# Nanobody variants against a bacterial PTS EIIB protein

The target is a bacterial PTS EIIB type-2 domain-containing protein.

Target sequence: MKVSKIMCACGSGLGSSLMVEMNIQDVLKKMGIEGISVSHSTTSDVKPGAADLFVVGRDLADFIKDVPEEQIIVLQNIIDKNELEEKLREKNIEA

Starting nanobody, numbered sequentially along the chain: EVQLVESGGGLVQPGRSLTLSCAASGFTVSDAYLGWYRQAPGKQRELVAAILRDRTEYADSVKGRFTISRDNAKNSIYLQMNSLRPEDTALYYCAAKEYGGGTFYWGQGTQVTVSS

Folding the sequences together gives this model.
């Protein structure tokens, strides 16, 4: 899928939007992909058109509405970089 | 070997200030994710503040009162806590994750108690 912007969001607990953003940058670099903007947001900013792909924790998945499932990655463990890499690769991302 | 050592905790009265310090060794703080977390008795550990390069993130409950900072020359991070409240009472942890690394490191914690 063609992706110019990825948006991540997480709720409470150990999750940090900066940490998830860093993990996304690390994985994209490992995949050899450049030119994708990565940002973090609150739950209220996760809506159609805000980004091409959304990466969210399980605690926020129930609050995501009107965004197609193909544009959403739900992480069971938001600090697990291996889970993130697997799910990003499944999207066949092109910058 | 990565180590994170917190200091600066203590007992203070409401409305007062404390500065927490975290000295890092075994990695360079300049390009790492760095955070302060806290855990009150009977509660889950929660993010207080984080810094990555020139960007910062704060929990809503501490915005405007707490400031995270990094000193690359001292390989350290700090948490300036102003206008302390009883609900800020917790064990405060320094945490880090290196860019490109897979491990999330924790310090041992420093206790902050805010009581009259």

All structures and effects on binding here are computed, not measured, and reflect how a structure prediction model judges the interface.

## CDR2 and the helix around target L18

The first design, R55W in the binder's CDR2, is predicted to weaken binding. R55 lies against target L18, forms a salt bridge with target E21 and hydrogen-bonds to target H40. With tryptophan there, the model cannot place the binder reliably. The bulky indole may fit this spot poorly, but its size cannot be separated from the loss of the polar contacts.

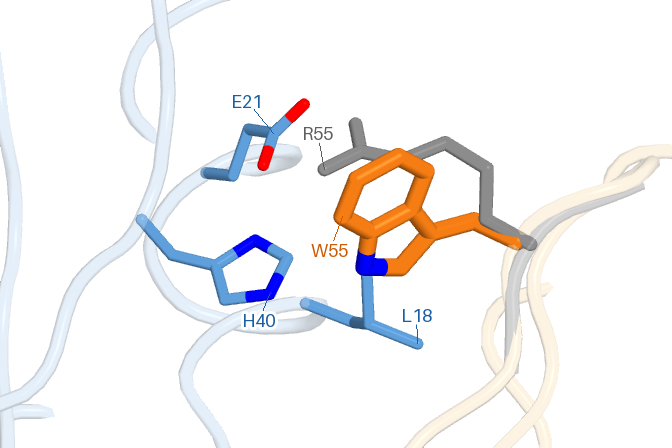
R55W laid onto the earlier pose, with the old side chain gray, the new one orange, and target L18, E21 and H40 blue. Dashes in these pictures mark polar contacts in a single prediction; only those that persist from model to model count as bonds in the text.

A50L+I51Y+L52T, all in CDR2, is expected to hurt. Binder A50 only grazes target S16 and L18, I51 just brushes L18, and L52 rests on L18 and M22. The variant has no trustworthy pose. Crowding from the two larger residues or lost hydrophobic cover at 52 could be responsible.

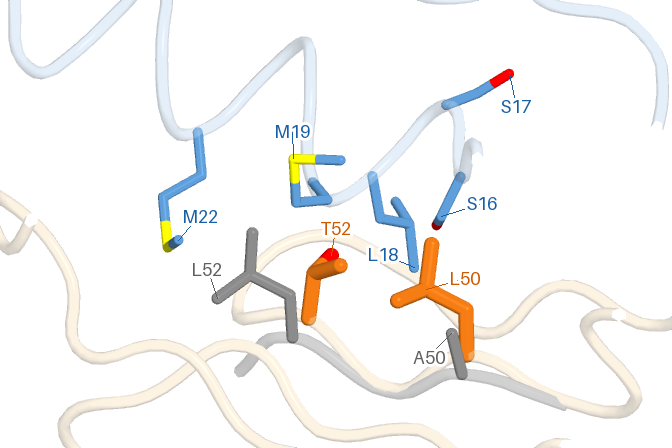
A50L and L52T on the earlier pose, beside target S16, L18 and M22.

L52I+R55F+K97Q is predicted to be damaging. Besides the two CDR2 contacts, it changes K97 in CDR3, which touches target M22 and sits near the like charge of target K81. No dependable complex emerges, and the blame cannot be divided among the swaps.

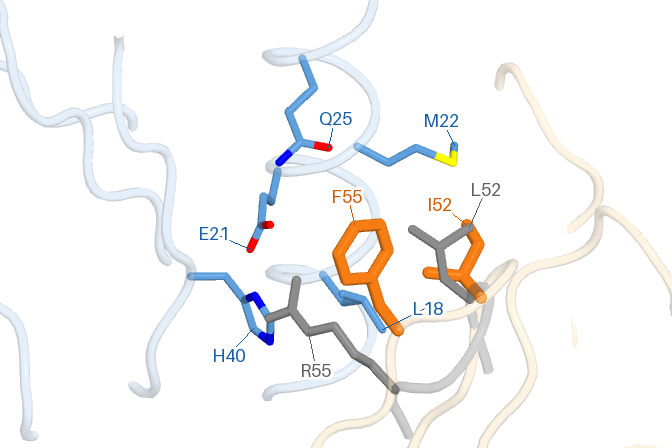
R55F and L52I with target L18, E21, M22 and H40.

L52I alone is predicted to bind more weakly, so the starting nanobody remains the incumbent. Leucine's packing against target L18 and M22 gives way to an uncertain pose. Isoleucine has the same size and a different shape, but the contacts do not show why that matters here.

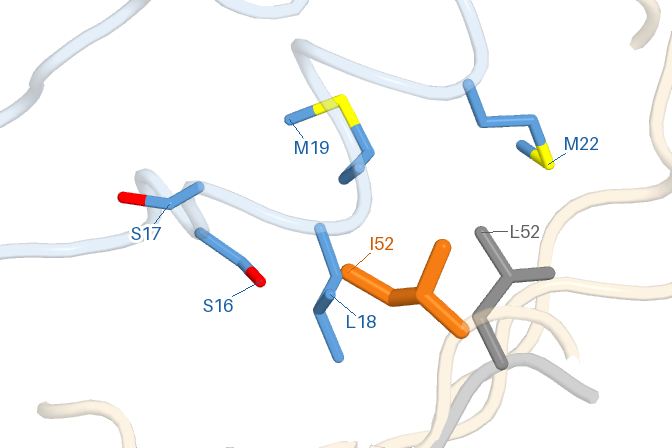
L52I overlaid on the earlier pose, near target L18, M19 and M22.

## CDR3 and the patch around target K81

G102Y, in CDR3, is predicted to strengthen binding greatly and becomes the incumbent. Glycine makes no lasting target contact, whereas tyrosine lies against target K81 and N82 and hydrogen-bonds to K30 and E85. A ring with a polar tip plausibly suits these residues, which offer both carbon surface and polar ends. Contacts also appear elsewhere: binder E46 with target G13, binder K97 with target N23, and binder F104 with target I79.

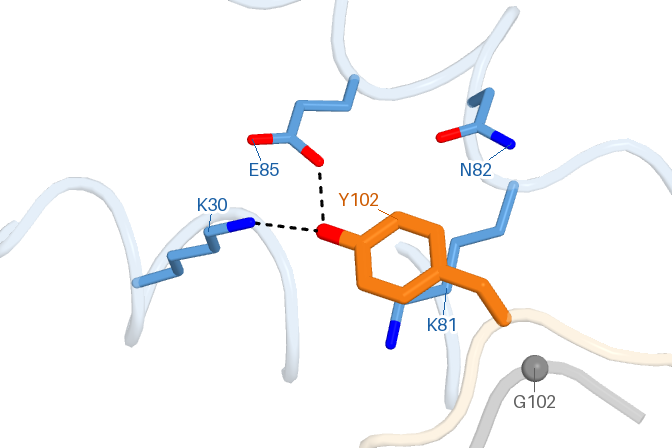
G102Y among target K30, K81, N82 and E85.

Y102W is predicted to be harmful. Tryptophan packs against target K30, K81 and N82, but both of tyrosine's hydrogen bonds disappear, as does the one from the binder's G100 backbone to target K81. Aromatic surface alone seems to do only part of the job.

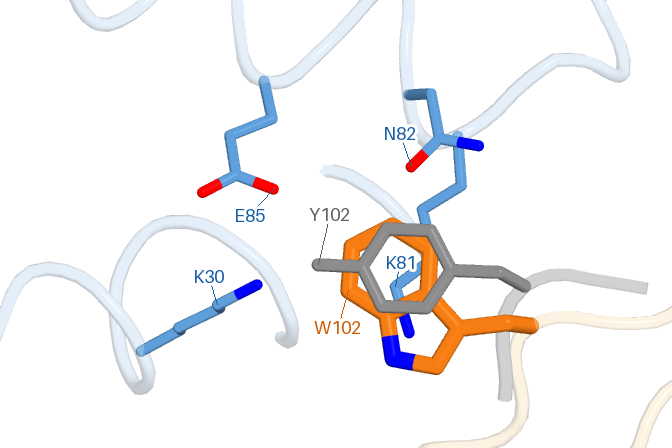
Y102W with target K30, K81, N82 and E85.

## Polar contacts in CDR2 and CDR3

R55G+E57L+G100R is expected to hurt badly. In the incumbent, CDR2 residue E57 hydrogen-bonds to target S16 and to the backbone of S17 and L18, which a leucine side chain cannot do. Glycine at 55 gives up the contacts with target L18 and E21, and arginine at 100 adds positive charge where the binder's backbone meets target K81. The model finds no convincing pose, and any of the three could contribute.

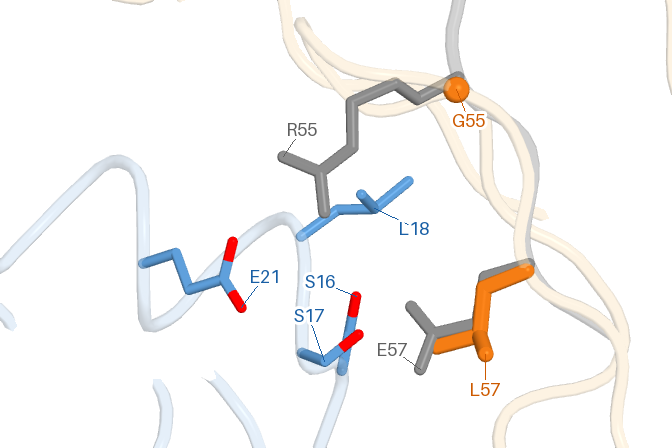
E57L and R55G on the earlier pose, with target S16, S17, L18 and E21.

With Y102D, the binder is predicted to bind more weakly. Aspartate forms a salt bridge with target K81 but loses the ring's packing and the bonds to target K30 and E85. One charge pair apparently cannot replace that broader set of contacts.

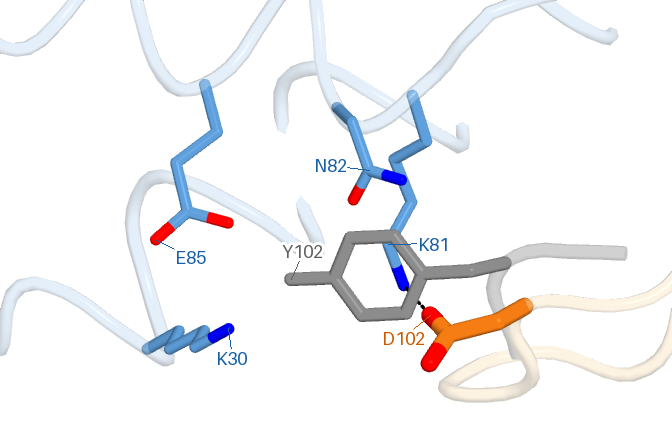
Y102D facing target K30, K81, N82 and E85.

Y102P is predicted to be very damaging. Proline keeps none of tyrosine's contacts. Although binder Y99 gains packing against target D26, binder E46, K97 and G101 lose contacts with target G13, N23 and K81, respectively. Proline's constrained backbone may reshape the loop, which would spread the cost beyond one position.

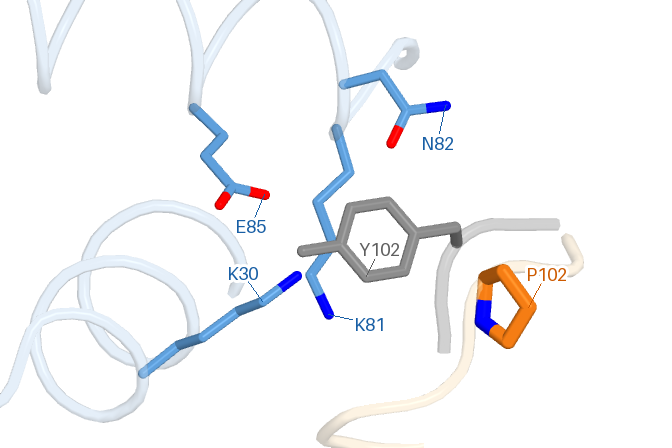
Y102P alongside target K30, K81, N82 and E85.

## The surface around target M19, M22 and I79

F104R, in CDR3, is predicted to weaken binding sharply. Phenylalanine rests against target I79, and with arginine the complex is no longer modelled with confidence. A charged group is probably a poor partner for this hydrophobic surface.

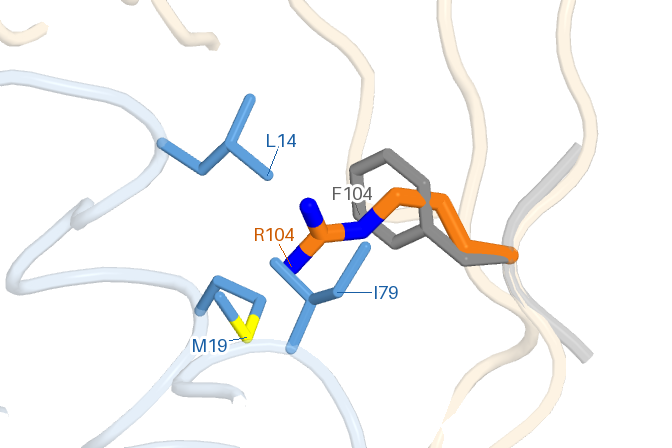
F104R placed on the earlier pose, near target L14, M19 and I79.

K97D is predicted to be advantageous and joins G102Y in the incumbent. Like lysine, aspartate touches target M22 and hydrogen-bonds to N23, but it removes the positive charge beside target K81. Relief of that repulsion is a likely reason for the gain. Nearby, the binder's G100 backbone switches its hydrogen bond from target K81 to K30, while binder Y99 and Y102 gain packing against target D26 and E85, respectively.

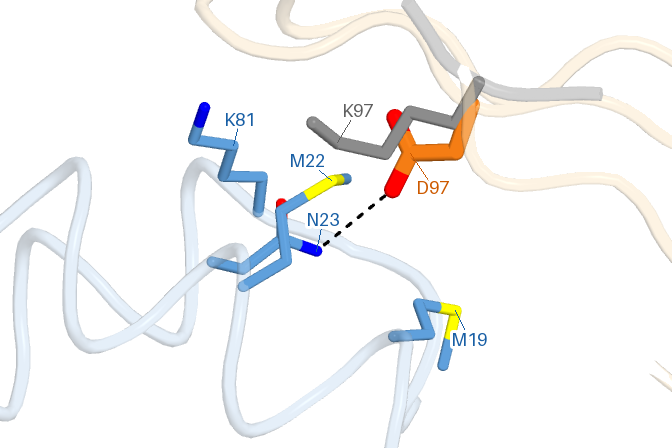
K97D with target M19, M22, N23 and K81.

Y33Q+L52T+E57H is predicted to be severely harmful. Y33, in CDR1, hydrogen-bonds to target S16 and covers L18, M19 and M22. The swaps at 33 and 52 put polar groups over this greasy patch, and histidine replaces the carboxylate bonded to target S16 through L18. No reliable pose remains to tell these effects apart.

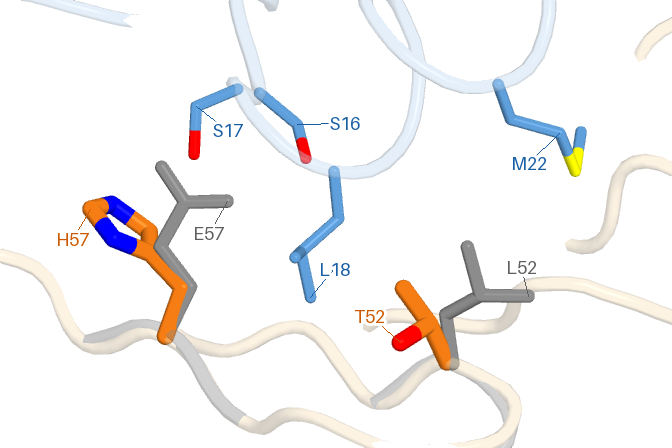
E57H and L52T overlaid on the earlier pose, by target S16, S17, L18 and M22.

F104M is expected to hurt. Methionine touches target M19 and I79, as phenylalanine does in this incumbent, but binder framework residue W106 loses its contact with I79. A rigid ring may fill this space and support its neighbour better than a flexible chain.

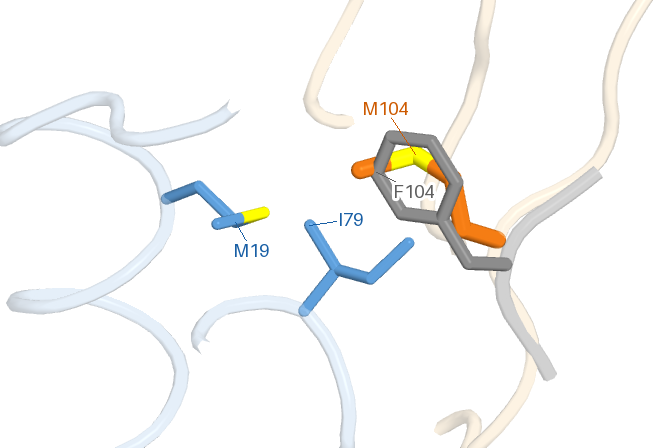
F104M against target M19 and I79.

## Across the three CDRs

Y33V+G100W+Y102S is predicted to bind far more weakly, and its placement on the target is uncertain. Small residues replace two well-connected tyrosines, one at target S16 and the hydrophobic patch, the other around target K81 and E85. Tryptophan also adds bulk where the binder's backbone bonds to target K30. Each is a plausible cost, but none is isolated.

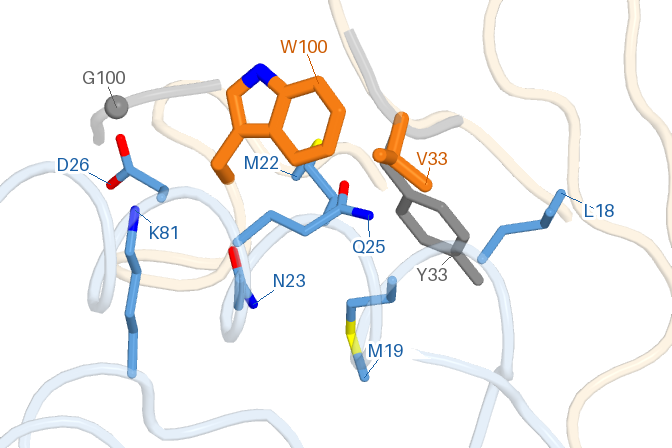
Y33V and G100W on the earlier pose, with target L18, M19, M22, D26 and K81.

L52V+R55E+D97Q is predicted to bind more tightly, and all three swaps enter the incumbent. V52 keeps target L18 but loses M22. E55 also keeps L18, while trading the salt bridge to target E21 for a like-charge approach. Q97 retains the hydrogen bond to target N23 without packing against M22. Elsewhere, binder Y33 loses target L18 and binder W106 loses target I79. These contacts do not explain the gain, and no single swap can take the credit.

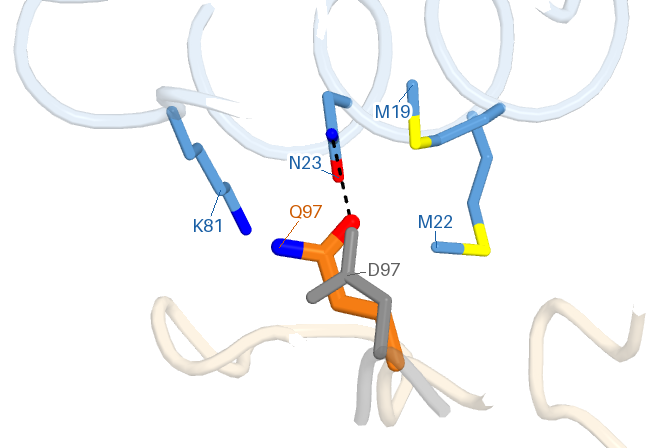
D97Q near target M19, M22, N23 and K81.

On this background, Y102W is predicted to weaken binding. Tryptophan keeps the packing against target K81, N82 and E85 and adds K30. However, tyrosine's hydrogen bond to E85 is lost, along with the bond from binder G100 to target K30. This again suggests that extra bulk does not make up for the hydroxyl.

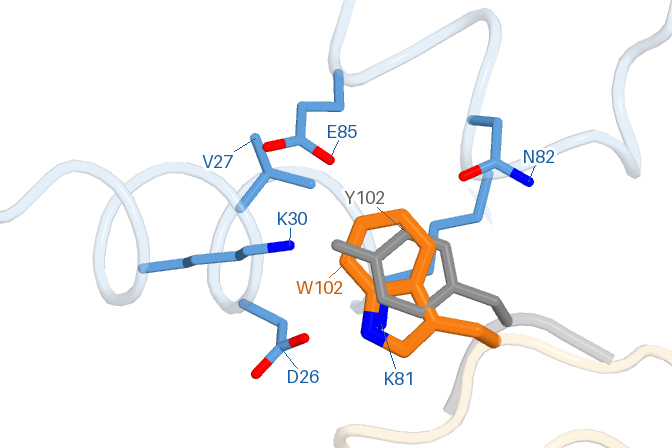
Y102W with target D26, K30, K81, N82 and E85.

## What the target wants from a binder

The best design overall is L52V+R55E+K97Q+G102Y, which has a confidently modelled interface and is predicted to bind far more tightly than the start.

Final sequence: EVQLVESGGGLVQPGRSLTLSCAASGFTVSDAYLGWYRQAPGKQRELVAAIVRDETEYADSVKGRFTISRDNAKNSIYLQMNSLRPEDTALYYCAAQEYGGYTFYWGQGTQVTVSS

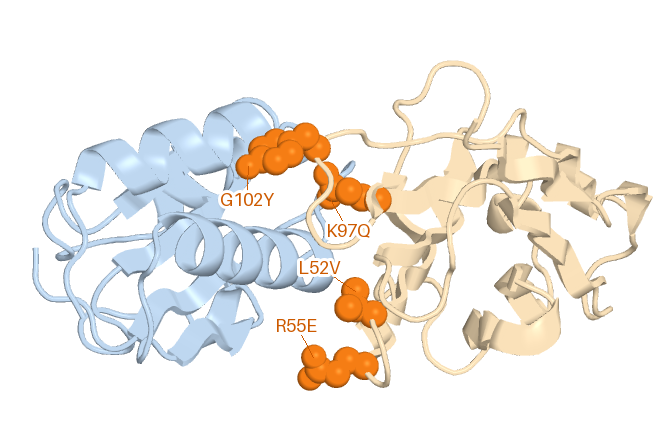
The whole final complex, with the target pale blue, the binder pale orange, and side chains that differ from the start as orange spheres.

The clearest predicted preferences lie in CDR3. They favor tyrosine at 102, packing against target K81 and N82 and hydrogen-bonding to E85, over glycine, tryptophan, aspartate or proline. At 104 they favor phenylalanine against target M19 and I79. At 97 they favor a side chain that bonds to target N23 without bringing positive charge near K81, such as aspartate or, in combination with other swaps, glutamine.

The favored designs all keep binder Y33 over target M19 and M22, binder E57 bonded to target S16 through L18, and glycine at 100, although these positions change only in multiple swaps. Framework residues Y37, R45 and W106 cover target L14 and are never varied. Binder positions 52 and 55 maintain contact with target L18, but the salt bridge to E21 appears dispensable in the final context.

The predictions argue most strongly against proline at 102, arginine at 104, and combinations that remove Y33 or E57. They also disfavor tryptophan at 55 and even the conservative-looking L52I and F104M.